# Tuning a nanobody against elongation factor P

The nanobody covered a largely helical surface of elongation factor P from Paracoccaceae, where charged side chains, many of them arginines, lay alongside a small patch of alanine and isoleucine.

Target sequence: MFRDTDGIAFDNEQGDRARRLFAAVVMAVMEDAVKEEKKTGRGASDLASWARSRDGRTVLSCAGIEPNERSISGMISYVRSGGRQGMSDGREELPEAA

Starting nanobody: QVQLQESGGGLVQPGGSLRLSCAASGSVSSDGSMGWYRQTPGNQRELVATITSGGGTNYADSLKGRFTISRENAENTVYLQMNSLKPEDTAIYYCKYDEDDRNYDIEIYWGQGTQVTVSS

This is the structural model for those sequences.
């Protein structure tokens, strides 16, 4: 028995568009946390609380991100590093959105 | 609970150096992040530098190259070496410790602050 999508039918195009929209929400949340970390030092804490909440887990799942501690730890590390500001000229990506 | 003990602040002439220290004790975890923020009267607190247990650092852009953060994990102590100090570096410097317990929200602790004054 398929557990994740048994009760809901979406075509691939609509499903892909929805995931991209939620991925954009996750990106916005993470960039806001980076700014908040620089201002108040609470950015990582607020992100962690949200990502572990029922609503945050749902948004992450819709974006194609498993809402597990590995993913959340990666998001926290991104915020603690100042986002992409701590990267070299190499290409470093946010935690997987899709 | 976590207690933070700051030291190393004081009065220094422009161009001088200071080294701040902050030791965390109590229910500390090896996975915590430590760092320094500063605040002047009438302004918001701002990032100076943070360092993770793995050594990853985050500096305010304007301070890069003059300030260096380092960490002694065995003693849960963070240091801030401040070189080439300028009058605009005058502020209260606050130690921050934040801890991520996988089953709980991040707990944030602040020191009481140490005054750094850069004056001719």
């Amino acid at each position: 028995m398929f557990r994740d999508t048994d009760g809901i039918a979406f075509d691939n195009e609509q499903g892909d568009r929805a995931r991209r929209l939620f991925a954009a929400v996750v990106m916005a949340v993470m960039e806001d946390a980076v700014k908040e970390e620089k201002k108040t030092g609470r950015g990582a804490s607020d992100l962690a609380s949200w990502a572990r909440s029922r609503d945050g887990r749902t948004v992450l799942s819709c974006a194609g991100i498993e809402p597990n501690e590995r993913s959340i730890s990666g998001m926290i590390s991104y915020v603690r590093s100042g986002g992409r500001q701590g990267m070299s000229d190499g290409r470093e990506e946010l935690p997987e959105a899709a | 609970q976590v207690q933070l003990q700051e030291s190393g602040g004081g009065l220094v002439q422009p161009g001088g150096s200071l080294r701040l220290s902050c030791a965390a004790s109590g229910s500390v975890s090896s996975d915590g992040s430590m760092g320094w923020y500063r605040q002047t009267p009438g302004n918001q607190r701002e990032l100076v530098a943070t360092i993770t247990s793995g050594g990853g650092t985050n500096y305010a852009d304007s301070l890069k190259g003059r300030f260096t953060i380092s960490r002694e994990n065995a003693e849960n102590t963070v240091y801030l070496q401040m070189n080439s100090l300028k009058p605009e570096d005058t502020a209260i410097y606050y130690c921050k410790y934040d801890e991520d317990d996988r089953n709980y929200d991040i707990e944030i602790y602040w020191g009481q602050g140490t005054q750094v004054t850069v004056s001719s």

Every structure and binding outcome here is a prediction, with no experimental measurement behind it. Residues are numbered sequentially along each chain, not by an antibody scheme, and belong to the nanobody unless marked as the target's. Each mutant was compared with the parent sequence, the best design up to that point.

## 1. R102->N/I108->L

This pair of CDR3 changes was predicted to weaken binding greatly. R102 had rested against target E69, and I108 against target R42 and S45, but the mutant could not be placed reliably. Leucine branches farther from the backbone than isoleucine and may have fitted less well, although neither change was tested alone.

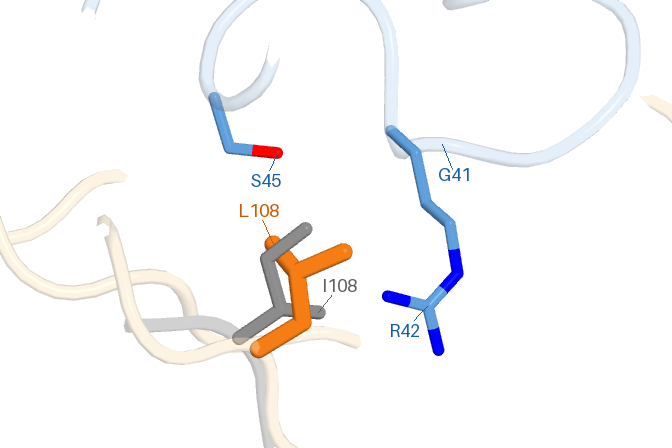
I108->L beside target G41, R42 and S45, with the old side chain in gray, the new one in orange and target residues in blue. Here and below, any dashes link polar atoms that lie close in one sampled model; some don't hold up in repeat predictions, and the text doesn't count them.

## 2. D31->L/N58->R

With D31->L in CDR1 and N58->R in CDR2, the design ranked far lower. D31 had only grazed target R80, whereas N58 had hydrogen-bonded to that residue's backbone and lain against target S81. No dependable complex emerged, perhaps because a long, positive arginine was ill suited to this site.

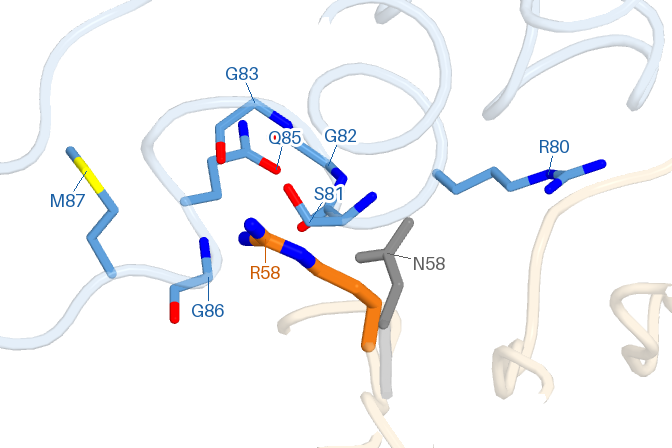
N58->R laid onto the parent's pose, near target R80, S81 and G82.

## 3. R102->Q/Y104->F

These CDR3 changes left predicted affinity about the same and were not kept. Q102 lost the contact with target E69, while F104 retained the backbone hydrogen bond to target R52 and also packed against it. Neither the arginine's charge nor the tyrosine's hydroxyl appeared essential in this parent.

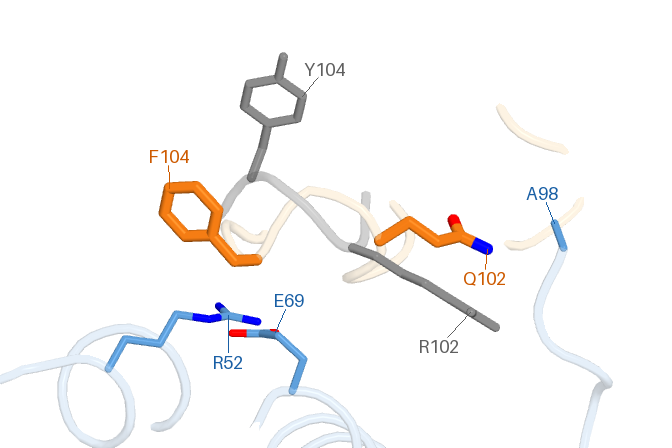
R102->Q/Y104->F with target R52, E69 and A98, the old binder laid onto the new pose.

## 4. I108->D

The calculation strongly disfavored aspartate at this CDR3 position. Isoleucine had packed against target R42 and S45, and without it the binding mode became uncertain. Although aspartate can pair with arginine, the site seemed to need nonpolar bulk more than an opposite charge.

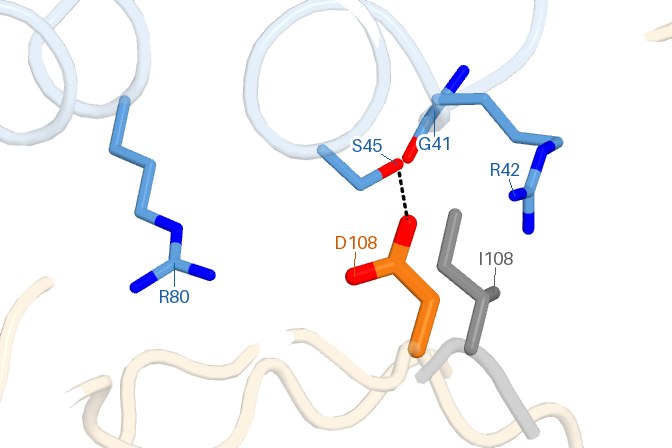
I108->D with target G41, R42, S45 and R80.

## 5. D98->W/R102->P

Placing tryptophan and proline in CDR3 was predicted to destabilize the complex severely. D98 had formed a salt bridge with target R80, despite lying near the like-charged target E37, and R102 had touched target E69. The lost bridge, the bulky ring or proline's backbone constraint could each have contributed; no reliable structure distinguished them.

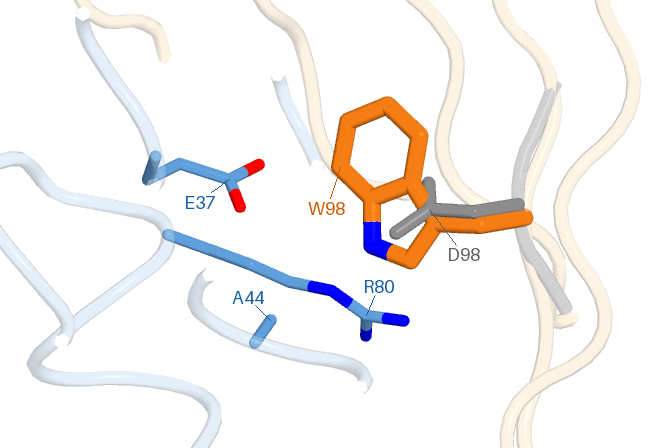
D98->W superimposed on the parent's pose, with target E37, A44 and R80.

## 6. D100->T/I108->T

Predicted affinity was far lower with these two threonines in CDR3. They replaced the aspartate that bridged to target R52 and the isoleucine that met target R42 and S45, leaving the new contacts unresolved. Threonine lacks the charge of the first and is smaller and more polar than the second, so either loss may have mattered.

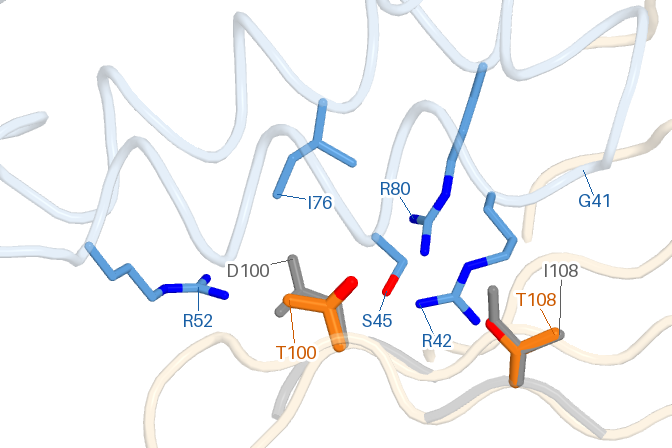
D100->T/I108->T laid onto the parent's pose, near target R42, S45, R52 and R80.

## 7. S33->V/I108->P

Valine in CDR1 combined with proline in CDR3 ranked far below the parent sequence. S33 had lain against target R80, and I108 against target R42 and S45. The mutant found no convincing position, possibly because valine crowded the arginine or proline distorted the loop.

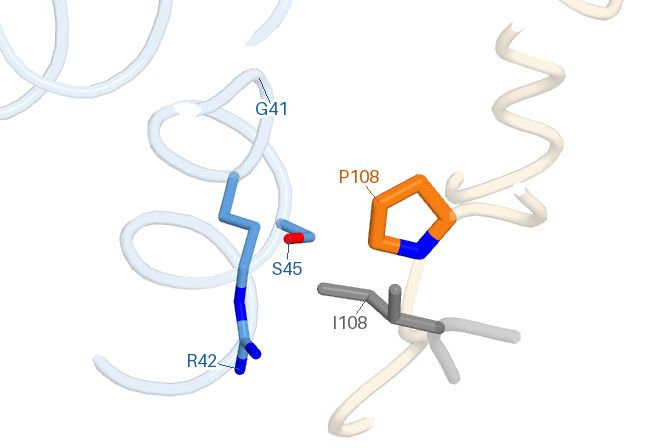
I108->P next to target G41, R42 and S45.

## 8. G56->S

Serine at this CDR2 position was predicted to strengthen binding, and the mutant became the parent sequence. Glycine had made no lasting contact, whereas serine brushed target S81. So light a touch explained little, though serine may also have restricted the loop's flexibility.

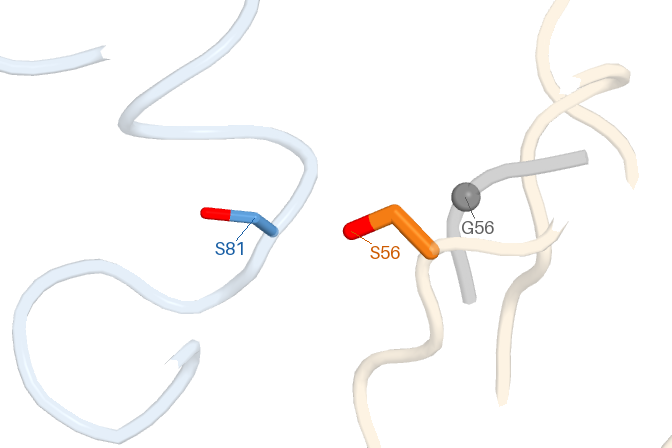
G56->S beside target S81.

## 9. D98->E/I106->P

These two CDR3 changes were heavily disfavored by the calculation. D98 had paired with target R80, while I106 had nestled among target A44, S45, A48 and I76. Glutamate preserves the charge but lengthens the side chain; proline has less reach and lacks a backbone NH. Either could have upset the fit, and the mutant's placement remained uncertain.

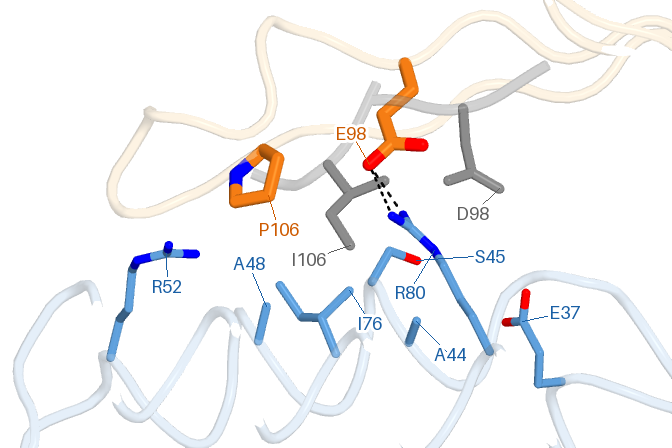
D98->E/I106->P with target E37, A44, S45, A48, I76 and R80.

## 10. T50->S/T57->W

Predicted affinity was higher with this CDR2 pair, and both changes were carried forward. Position 50 only skimmed target R80 before and after. T57 had scarcely reached target S81, but in a shifted pose W57 made a backbone hydrogen bond to target R84 and packed against target R84, M87, E92, E93 and L94. The broad indole ring offered a plausible explanation, although its effect was not separated from that of S50.

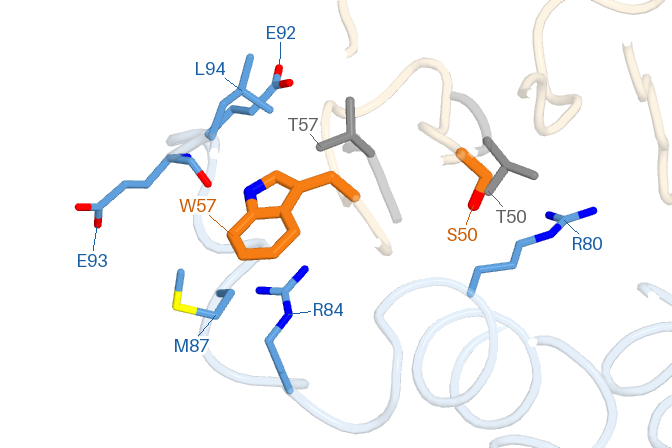
T50->S/T57->W with target R80, R84, M87, E92, E93 and L94.

## 11. D31->N/D101->N

Exchanging these CDR1 and CDR3 aspartates for asparagines was predicted to stabilize the complex, giving a new parent sequence. Position 31 lost its faint contact with target R80, and position 101 had no persistent partner in either design. Elsewhere, Y104 gained packing against target I72. Contacts at the changed positions did not explain the result, which may have been indirect.

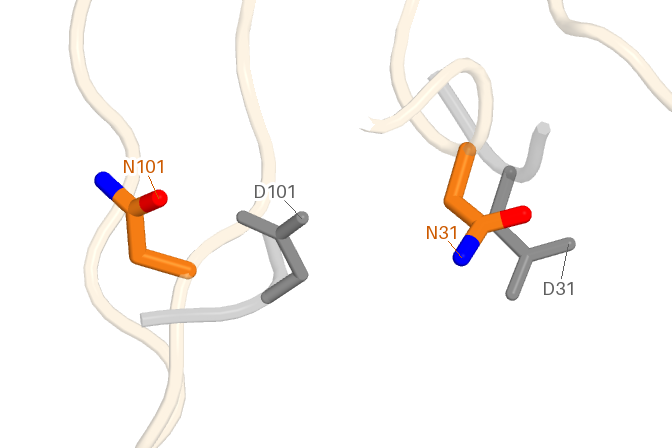
D31->N/D101->N, with no target residue close enough to be drawn.

## 12. D100->G

The mutant with glycine at this CDR3 position ranked lower. In the parent, D100 now formed its salt bridge with target R80, whereas glycine made no stable contact. Losing the charge pair probably accounted for the decline, perhaps together with a looser loop.

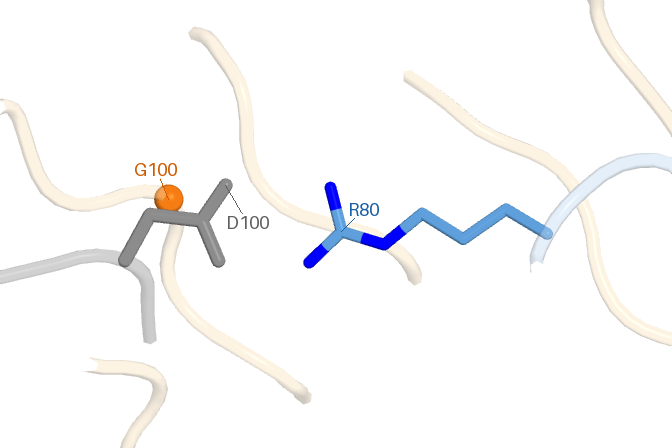
D100->G beside target R80.

## 13. N58->R

On its own, this CDR2 change was predicted to weaken binding sharply. N58 had lain against target S81, and arginine gave no trustworthy complex. Crowding or repulsion near target R80 was a possible cause. The result suggested that N58->R could have sufficed for the decline of mutant 2, though the parents differed.

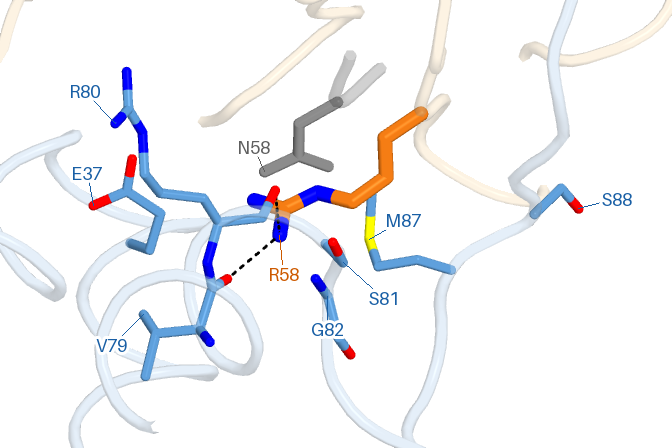
N58->R among target E37, V79, R80, S81 and G82.

## 14. Y59->H

Histidine at this CDR2 position ranked about level with the parent sequence, which was retained. Tyrosine had lightly touched target K38 and P95, and histidine kept only the first contact. The position appeared peripheral enough to accept either ring.

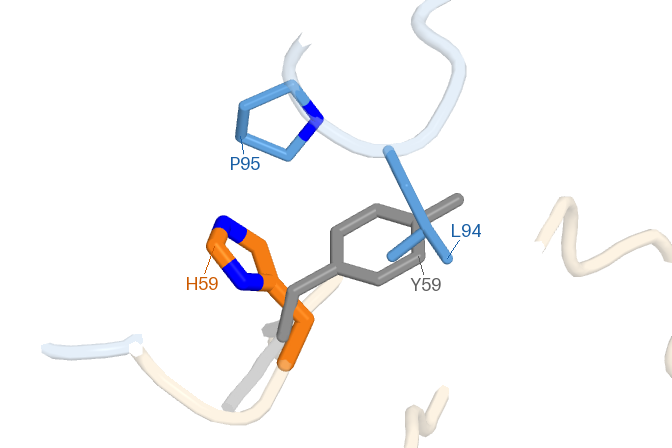
Y59->H near target L94 and P95.

## 15. S56->K

The calculation neither favored nor disfavored lysine here in CDR2, so S56 stayed. Glancing contacts with target R80 and S81 gave way to packing against target S77. Tolerance of such different side chains fitted the idea that replacing glycine had mattered more than adding a hydroxyl.

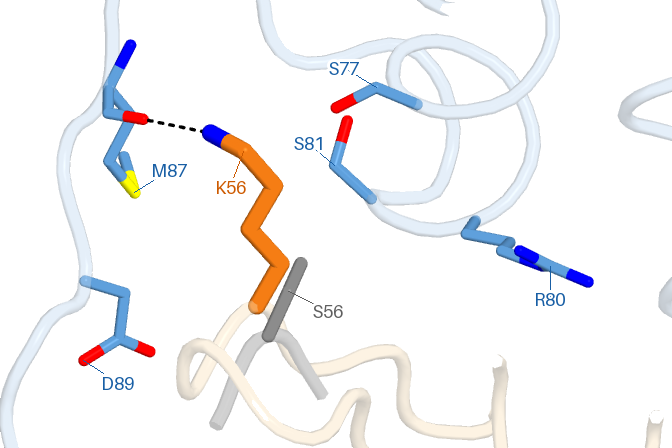
S56->K with target S77, R80 and S81.

## 16. K96->T/I108->N

Predicted affinity fell steeply with these CDR3 changes. K96 had formed a salt bridge with target E37 and a hydrogen bond to the backbone of target G41, while I108 had covered target R42 and S45. No credible arrangement was found for the mutant. Threonine lacks lysine's charge and reach, and asparagine is polar, so both changes may have contributed.

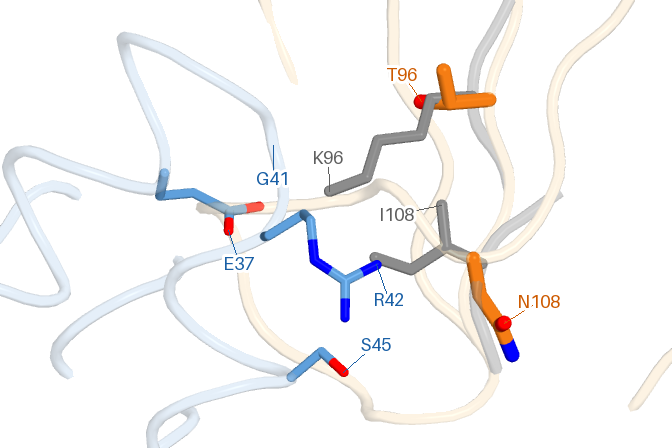
K96->T/I108->N laid onto the parent's pose, with target E37, G41, R42 and S45.

## The final design and the target's preferences

Mutant 11 was the best overall. It carried D31->N/T50->S/G56->S/T57->W/D101->N and ranked far higher than the starting nanobody.

Final sequence: QVQLQESGGGLVQPGGSLRLSCAASGSVSSNGSMGWYRQTPGNQRELVASITSGGSWNYADSLKGRFTISRENAENTVYLQMNSLKPEDTAIYYCKYDEDNRNYDIEIYWGQGTQVTVSS

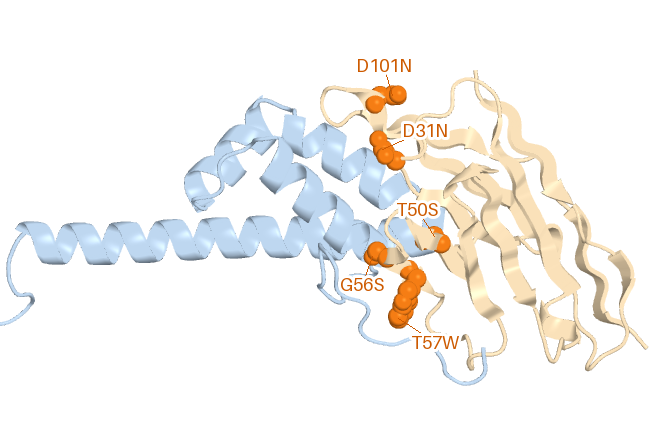
The final complex, with the target in pale blue, the binder in pale orange and side chains that differ from the start as orange spheres.

In the confidently modelled final interface, CDR3 supplied both packing and charge pairing. I106 occupied the patch formed by target A44, S45, A48 and I76, I108 met target R42 and S45, and Y104 lay against target R52, N68, E69 and I72. K96 paired with target E37, D98 and D100 with target R80, and D105 with target R52. Framework residues Y37, L47 and D61, which were never varied, engaged target E37 and K38, while W57 of CDR2 retained its contacts with target R84.

The predictions favored keeping isoleucine at 106 and 108, lysine at 96 and aspartate at 98 and 100, although only 100 and 108 among these were changed singly. In CDR2 they favored serine or lysine over glycine at 56, tryptophan at 57 together with serine at 50, and asparagine over arginine at 58. Neutral amides at 31 and 101 were favored as a pair, and alternative rings were tolerated at 59 and 104. The clearest changes to avoid were aspartate at 108, arginine at 58 and glycine at 100; every mutant that introduced proline into CDR3 also ranked far lower, though always with a second change.